Edits to a minibinder against the archaeal DNA/RNA-binding protein Alba

The binder covered a mostly helical surface of Alba, a DNA/RNA-binding protein from Archaea. The patch combined methionine, leucine, valine and phenylalanine side chains with polar serine, asparagine and arginine. All structures and binding changes described here were computed, not measured.

Target sequence: MANKSSTESEGTKAEAQKAKAPGEENVIYVGSKPPMSYVMACLVQLNGGAPSVTLKARGRAISGAVDVAEMLRNRFMKDALKVKSINISTEQLEAEGGRMKNVSAIEIVLEKK

Starting binder, 65 residues: SNDDLKENKYGFDKAELIRMVRIMVSILIRIKGSSGEYEEILANIEKYNHDTLARIFDSLVAEFD

This is the structural model for those sequences.
Amino acid sequence: MANKSSTESEGTKAEAQKAKAPGEENVIYVGSKPPMSYVMACLVQLNGGAPSVTLKARGRAISGAVDVAEMLRNRFMKDALKVKSINISTEQLEAEGGRMKNVSAIEIVLEKK
Amino acid sequence: SNDDLKENKYGFDKAELIRMVRIMVSILIRIKGSSGEYEEILANIEKYNHDTLARIFDSLVAEFD
Repeated sequence: MANKSSTESEGTKAEAQKAKAPGEENVIYVGSKPPMSYVMACLVQLNGGAPSVTLKARGRAISGAVDVAEMLRNRFMKDALKVKSINISTEQLEAEGGRMKNVSAIEIVLEKK
Repeated sequence: SNDDLKENKYGFDKAELIRMVRIMVSILIRIKGSSGEYEEILANIEKYNHDTLARIFDSLVAEFD
């Protein structure tokens, strides 16, 4: 039985369908938008059948990623999500002047129970 | 047309609100059961203007505790 991958109803354009690397589906990169924007992006993925969603963030965005995860767990998907994993790391980014700078990063995987 | 350009306090335009309201209603039906109010929202969702959708959005958010 063939699985029809074109069932992604068009999400409203949200995305111009950016090419995604393998293993990056259902990844939301948390930045400086209001947290509710990221919560809704996660709900779109989870309501569309994804078994999990991954939040990634760096530096000052890390606390926002934790906020988004907790809003999902405690409000919008209460009793329906568990934290599957939390991983922290250090990434090197090119900063002003070509210097490399270390920045903290987090990855939070939320999985449907 | 100007209605389509409005944004609520989170920056969602009308099309985004319609999508989000559908998702939230579907989750709430699963948690709390269907109701006439939820069915009315779904039946009329394409007819609401932005201000009405924004009010419905905020009301639904409040239903998640």

In the starting model, the binder's first helix lay against target M40, V44 and N47, and its third helix against target M36, M40, R75 and F76. From a binder loop, Y10 reached target M36, and F12 reached target S37 and M40. Each mutant was made from the best design so far and compared with it.

1. Relative to the starting design, I23T made a far better predicted binder. In the first helix, I23 had rested on target V44 and N47. T23 kept both and also reached target L43, although binder F57 and V61 lost touch with target M36. The smaller branched side chain probably let the helix sit more snugly. The edit was carried forward.

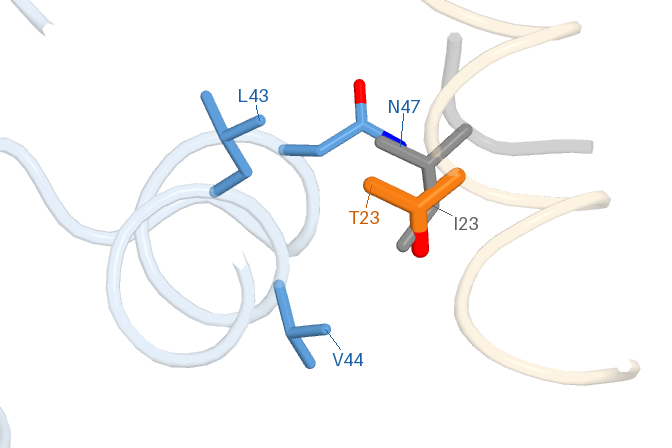
I23T beside target L43, V44 and N47, with the old side chain in gray, the new one in orange and target residues in blue. Each close-up shows one of several predicted models, with close polar atoms joined by dashes; a bond that most other predictions lack is treated as absent in the text.

2. In mutant M24L, predicted binding was enhanced. Both side chains reached from the first helix to target M40, but with leucine, binder T23 also met M40 and binder F57 returned to target M36. The less flexible leucine may have tightened this hydrophobic cluster. The edit was kept.

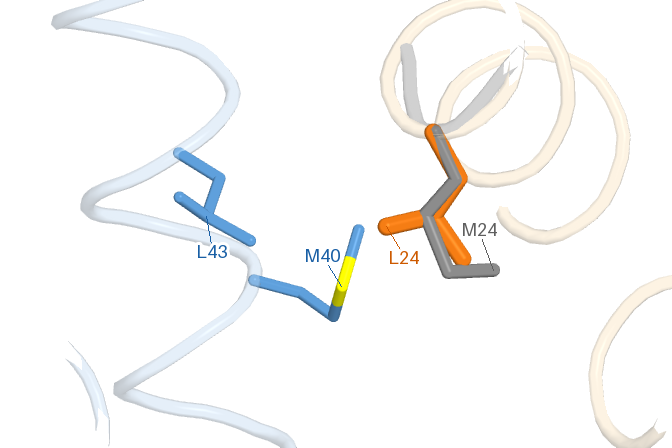
M24L with target M40 and L43.

3. As a result of R19I, M20H and R30K, all in the first helix, predicted affinity was gained. I19 touched target V44 as arginine had, but without placing a charge near that nonpolar side chain. H20 kept methionine's contact with target M40 and gave up the one with V44. R30 by then had no stable partner, whereas K30 hydrogen-bonded to target N47. No single edit could be credited, and all three were carried forward.

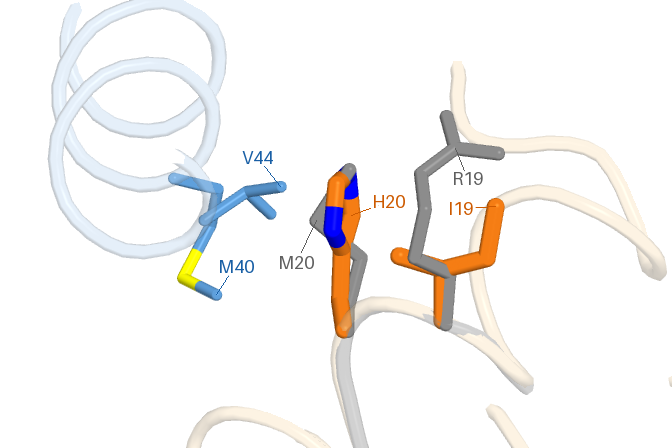
M20H and R19I beside target M40 and V44.

4. For the mutant with F12V, L24K and F64V, modelled binding deteriorated sharply. Binder F12 had covered target S37 and M40, L24 had met target M40, and F64 had met target F76. The mutant could not be placed reliably, so its contacts were unknown. Removing aromatic rings and putting a charge in the hydrophobic cluster were both plausible causes. The edits were dropped.

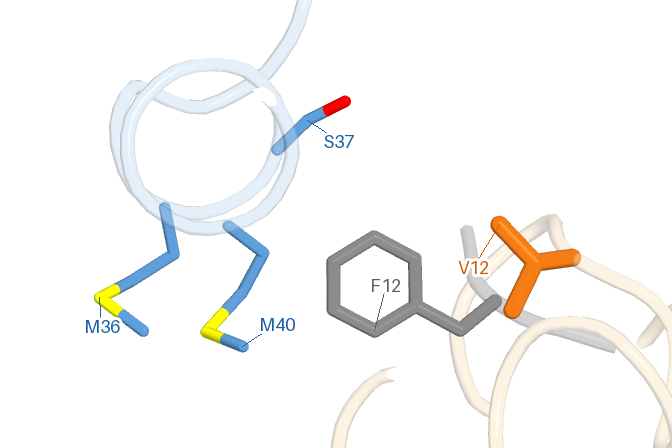
F12V, overlaid on the earlier design's pose, with target M36, S37 and M40.

5. Relative to the best design so far, K30T made an equivalent predicted binder. The short threonine lost lysine's hydrogen bond to target N47, and binder I27 also left N47. That bond therefore seemed dispensable. K30 stayed.

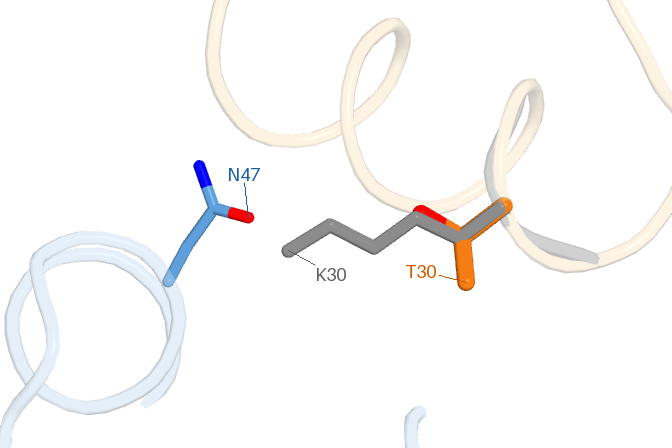
K30T near target N47.

6. In mutant F64W, computed binding was preserved. At the end of the third helix, tryptophan kept phenylalanine's contact with target F76, and added packing and a backbone hydrogen bond with target R75. The extra contacts brought no evident benefit, and F64 was retained.

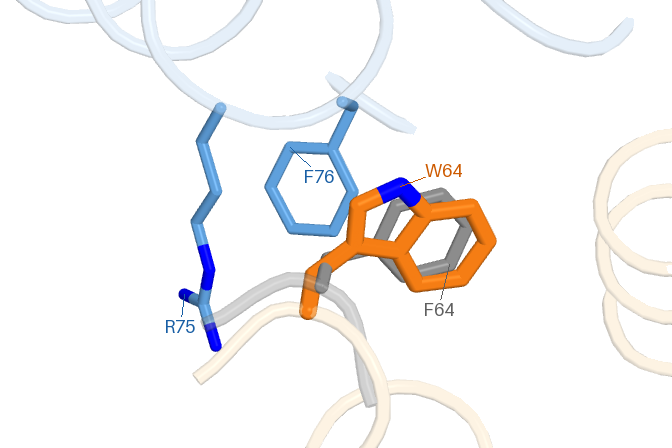
F64W with target R75 and F76.

7. As a result of Y10F, predicted affinity was neither gained nor lost. Either ring at this loop position lay against target M36, suggesting that the tyrosine hydroxyl contributed little. Y10 remained.

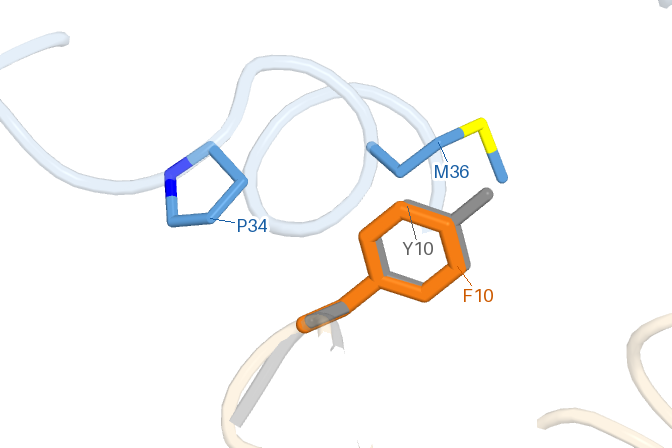
Y10F beside target P34 and M36.

8. For the V61I mutant, binding was expected to persist unchanged. In the third helix, isoleucine kept valine's contact with target F76 and its backbone hydrogen bond to target R75, and also reached target M36. There appeared to be room for an extra carbon but no reward for it, and V61 stayed.

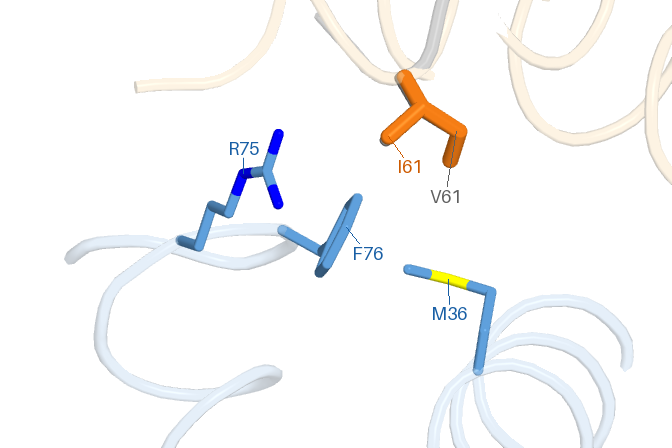
V61I among target M36, R75 and F76.

9. Relative to the best design so far, I19V made an equally good binder in the prediction. Both side chains touched target V44, so the smaller branched one apparently sufficed for this nonpolar contact. I19 was retained.

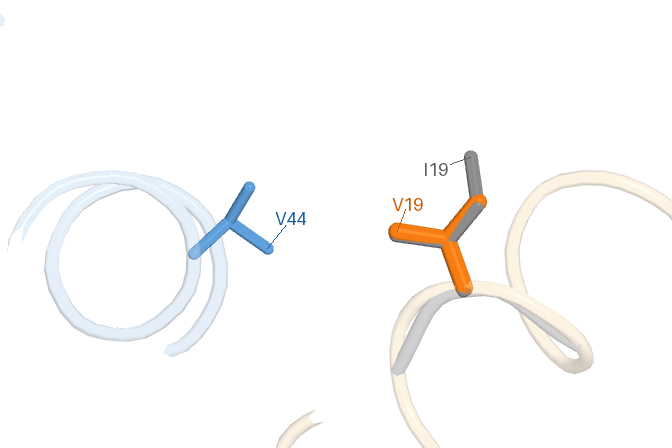
I19V next to target V44.

10. In mutant D65E, modelled binding was preserved. The binder's terminal aspartate had formed a salt bridge with target R75, which the longer glutamate only grazed. An ion pair at a chain end, probably mobile and solvated, may have been worth little. The edit was not adopted.

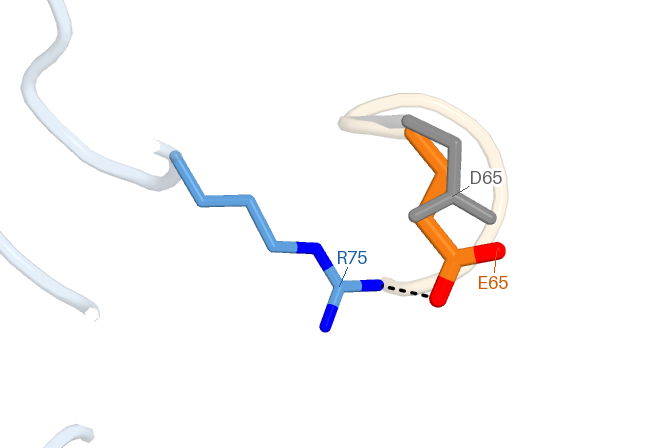
D65E with target R75.

11. As a result of F64E, predicted affinity fell. Glutamate still lay against target F76, but a carboxylate was probably a poorer partner for that ring than phenylalanine or tryptophan. Elsewhere, binder L24 reached target F76, binder V61 reached target M36, and binder I27 left target N47. F64 was kept.

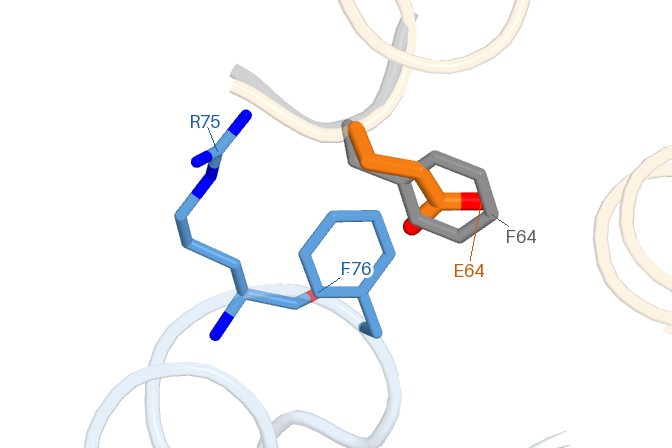
F64E beside target R75 and F76.

12. For the A62Y mutant, computed binding stayed about level. Alanine at this third-helix position only brushed target R75, and the much larger tyrosine did no more, suggesting a site at the margin of the interface. A62 remained.

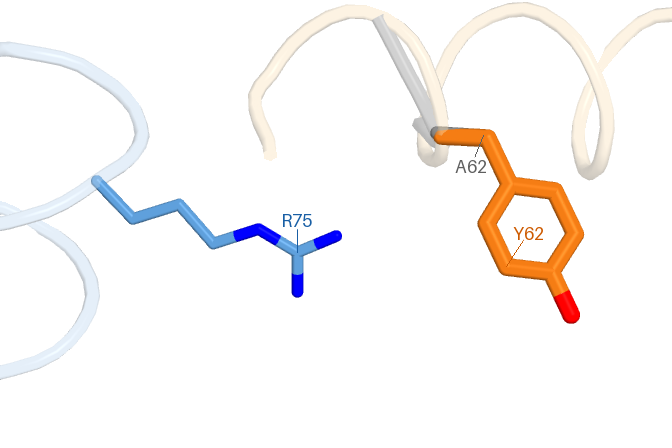
A62Y near target R75.

13. Relative to the best design so far, H20F, T23V and S34T together made an equivalent predicted binder. F20 added target V44 to histidine's contact with target M40. V23 lost target M40 but held L43, V44 and N47. Binder loop position 34 had no lasting contact as either serine or threonine. None of the edits was carried forward.

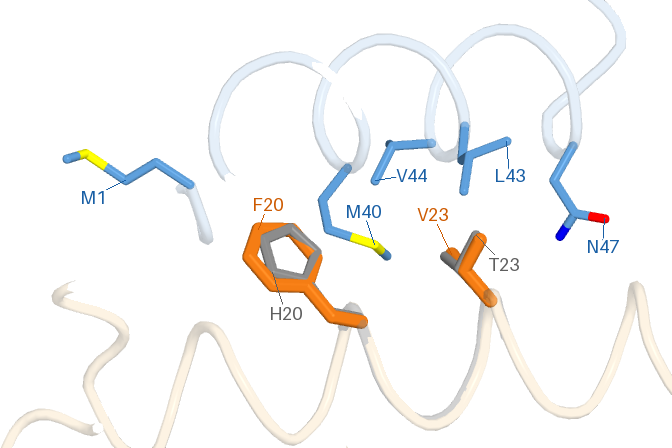
T23V and H20F with target M40, L43, V44 and N47.

14. In mutant D65W, predicted binding was maintained. Tryptophan traded the salt bridge with target R75 for packing against R75 and F76. Binder L24 gained target F76 and binder F64 gained target R75, while binder V61 lost its backbone hydrogen bond to R75. The new packing may have offset the lost polar contacts. D65 stayed.

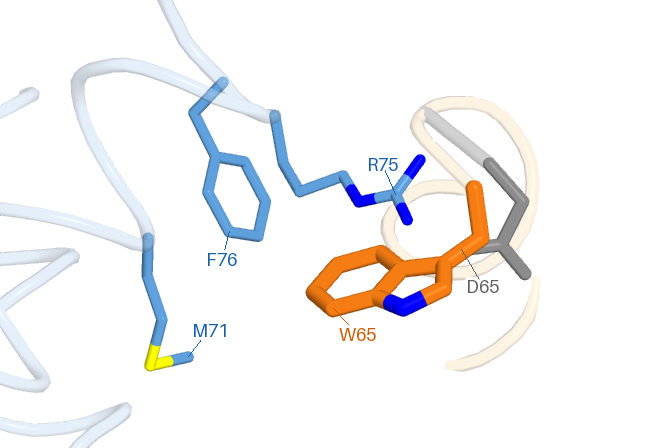
D65W beside target M71, R75 and F76.

15. As a result of S26Q, modelled affinity neither rose nor fell. Serine and glutamine each hydrogen-bonded from the first helix to target N47, so the site seemed to accept polar side chains of different lengths. S26 was retained.

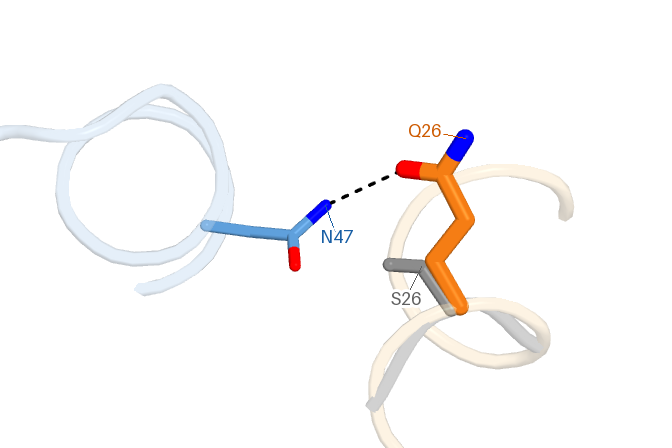
S26Q next to target N47.

16. For the mutant with I27H, V61Y and D65W, predicted binding deteriorated greatly. In the first helix, I27 had lain on target L43 and N47, whereas H27 hydrogen-bonded to the backbone of target F76. Y61 touched target M36 and F76 but lacked valine's backbone bond to target R75, and W65 rested on R75 in place of the salt bridge. Binder S26 lost its bond to target N47, and binder L24 gained target F76. Since D65W alone had been tolerated, suspicion fell on the polar H27, the bulky Y61 or the combination. All three were dropped.

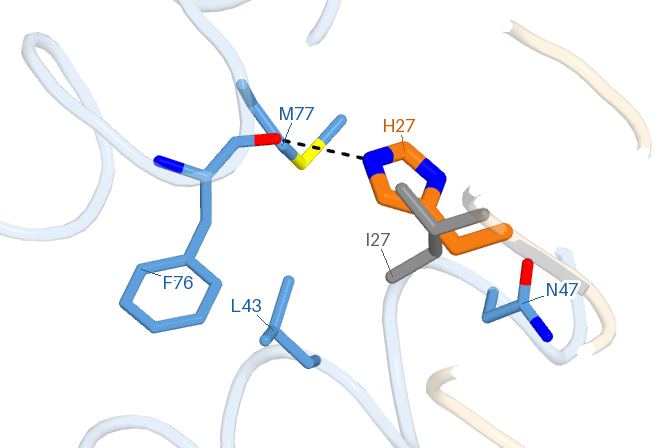
I27H with target L43, N47, F76 and M77.

17. Relative to the best design so far, H20Y made a comparable predicted binder. Tyrosine kept the contact with target M40 and extended to V44, as phenylalanine had in mutant 13. The larger ring seemed to fit without adding much, and H20 remained.

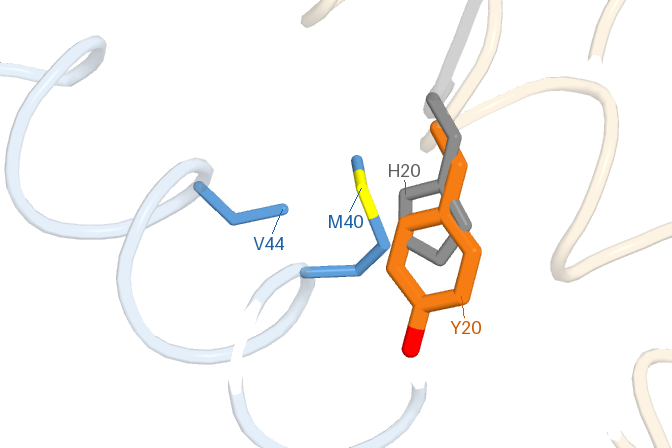
H20Y beside target M40 and V44.

18. In mutant I27L, computed binding was preserved. Leucine covered target L43 and N47 as isoleucine had, suggesting that the branching of this aliphatic side chain mattered little. I27 stayed.

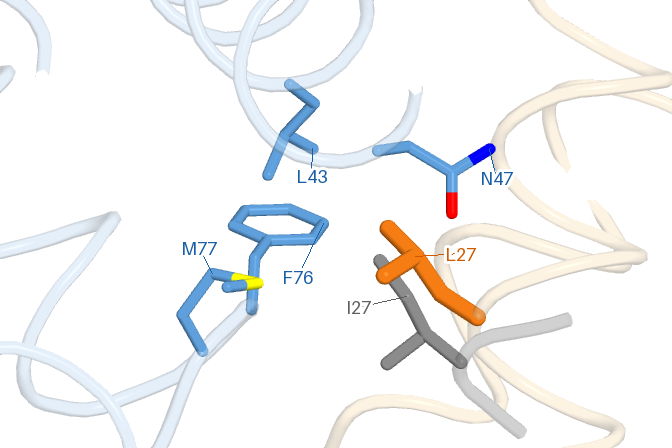
I27L with target L43, N47, F76 and M77.

19. As a result of T23V alone, predicted affinity was neither gained nor lost. Valine held target L43, V44 and N47 but lost M40, and binder I27 left target N47. Valine has threonine's shape without its hydroxyl, so the large gain in mutant 1 probably came from smaller size rather than polarity. T23 was retained.

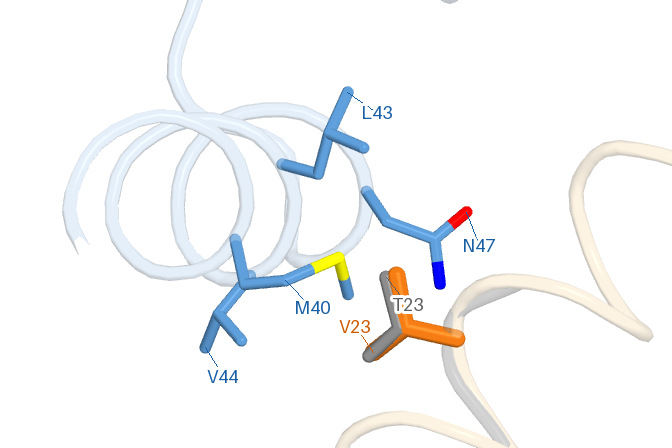
T23V among target M40, L43, V44 and N47.

The best design overall was mutant 3, carrying R19I, M20H, I23T, M24L and R30K. It was predicted to bind far better than the start, and its interface was modelled with confidence.

Final binder: SNDDLKENKYGFDKAELIIHVRTLVSILIKIKGSSGEYEEILANIEKYNHDTLARIFDSLVAEFD

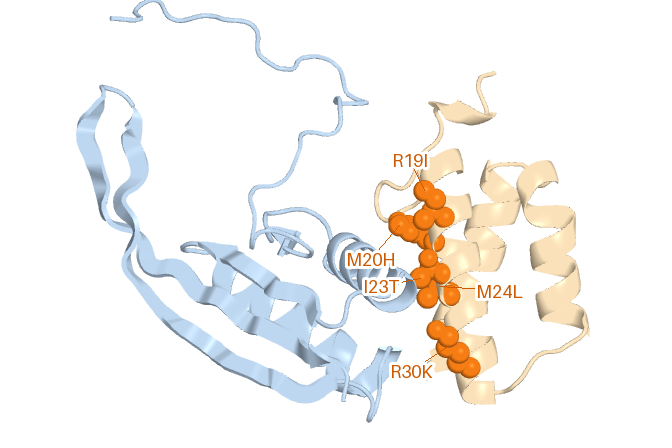
The whole final complex, with the target in pale blue, the binder in pale orange and the side chains that differ from the start as orange spheres.

The predictions favored a close, largely nonpolar fit over target M40, L43 and V44. The clearest preference was for a small branched residue at binder position 23, threonine or valine rather than isoleucine, followed by leucine over methionine at 24. Nearby, binder position 19 accepted isoleucine or valine, 27 accepted isoleucine or leucine, and 20 accepted histidine, tyrosine or, alongside other edits, phenylalanine. Against target F76, the predictions favored an aromatic ring at binder position 64, with valine or isoleucine at 61. Binder rings at 10, 12 and 57 covered target M36, S37 and M40, though the need for each was not tested separately.

Polar contacts were more forgiving. Serine or glutamine at binder position 26 served target N47, and neither the hydrogen bond from binder K30 nor the salt bridge from binder D65 appeared essential. Larger side chains at binder positions 62, 64 and 65 brought no predicted gain. The predictions argued against glutamate at 64, and strongly against the combinations F12V/L24K/F64V and I27H/V61Y/D65W, each of which put a polar residue into the first helix's nonpolar face while resizing other interface side chains.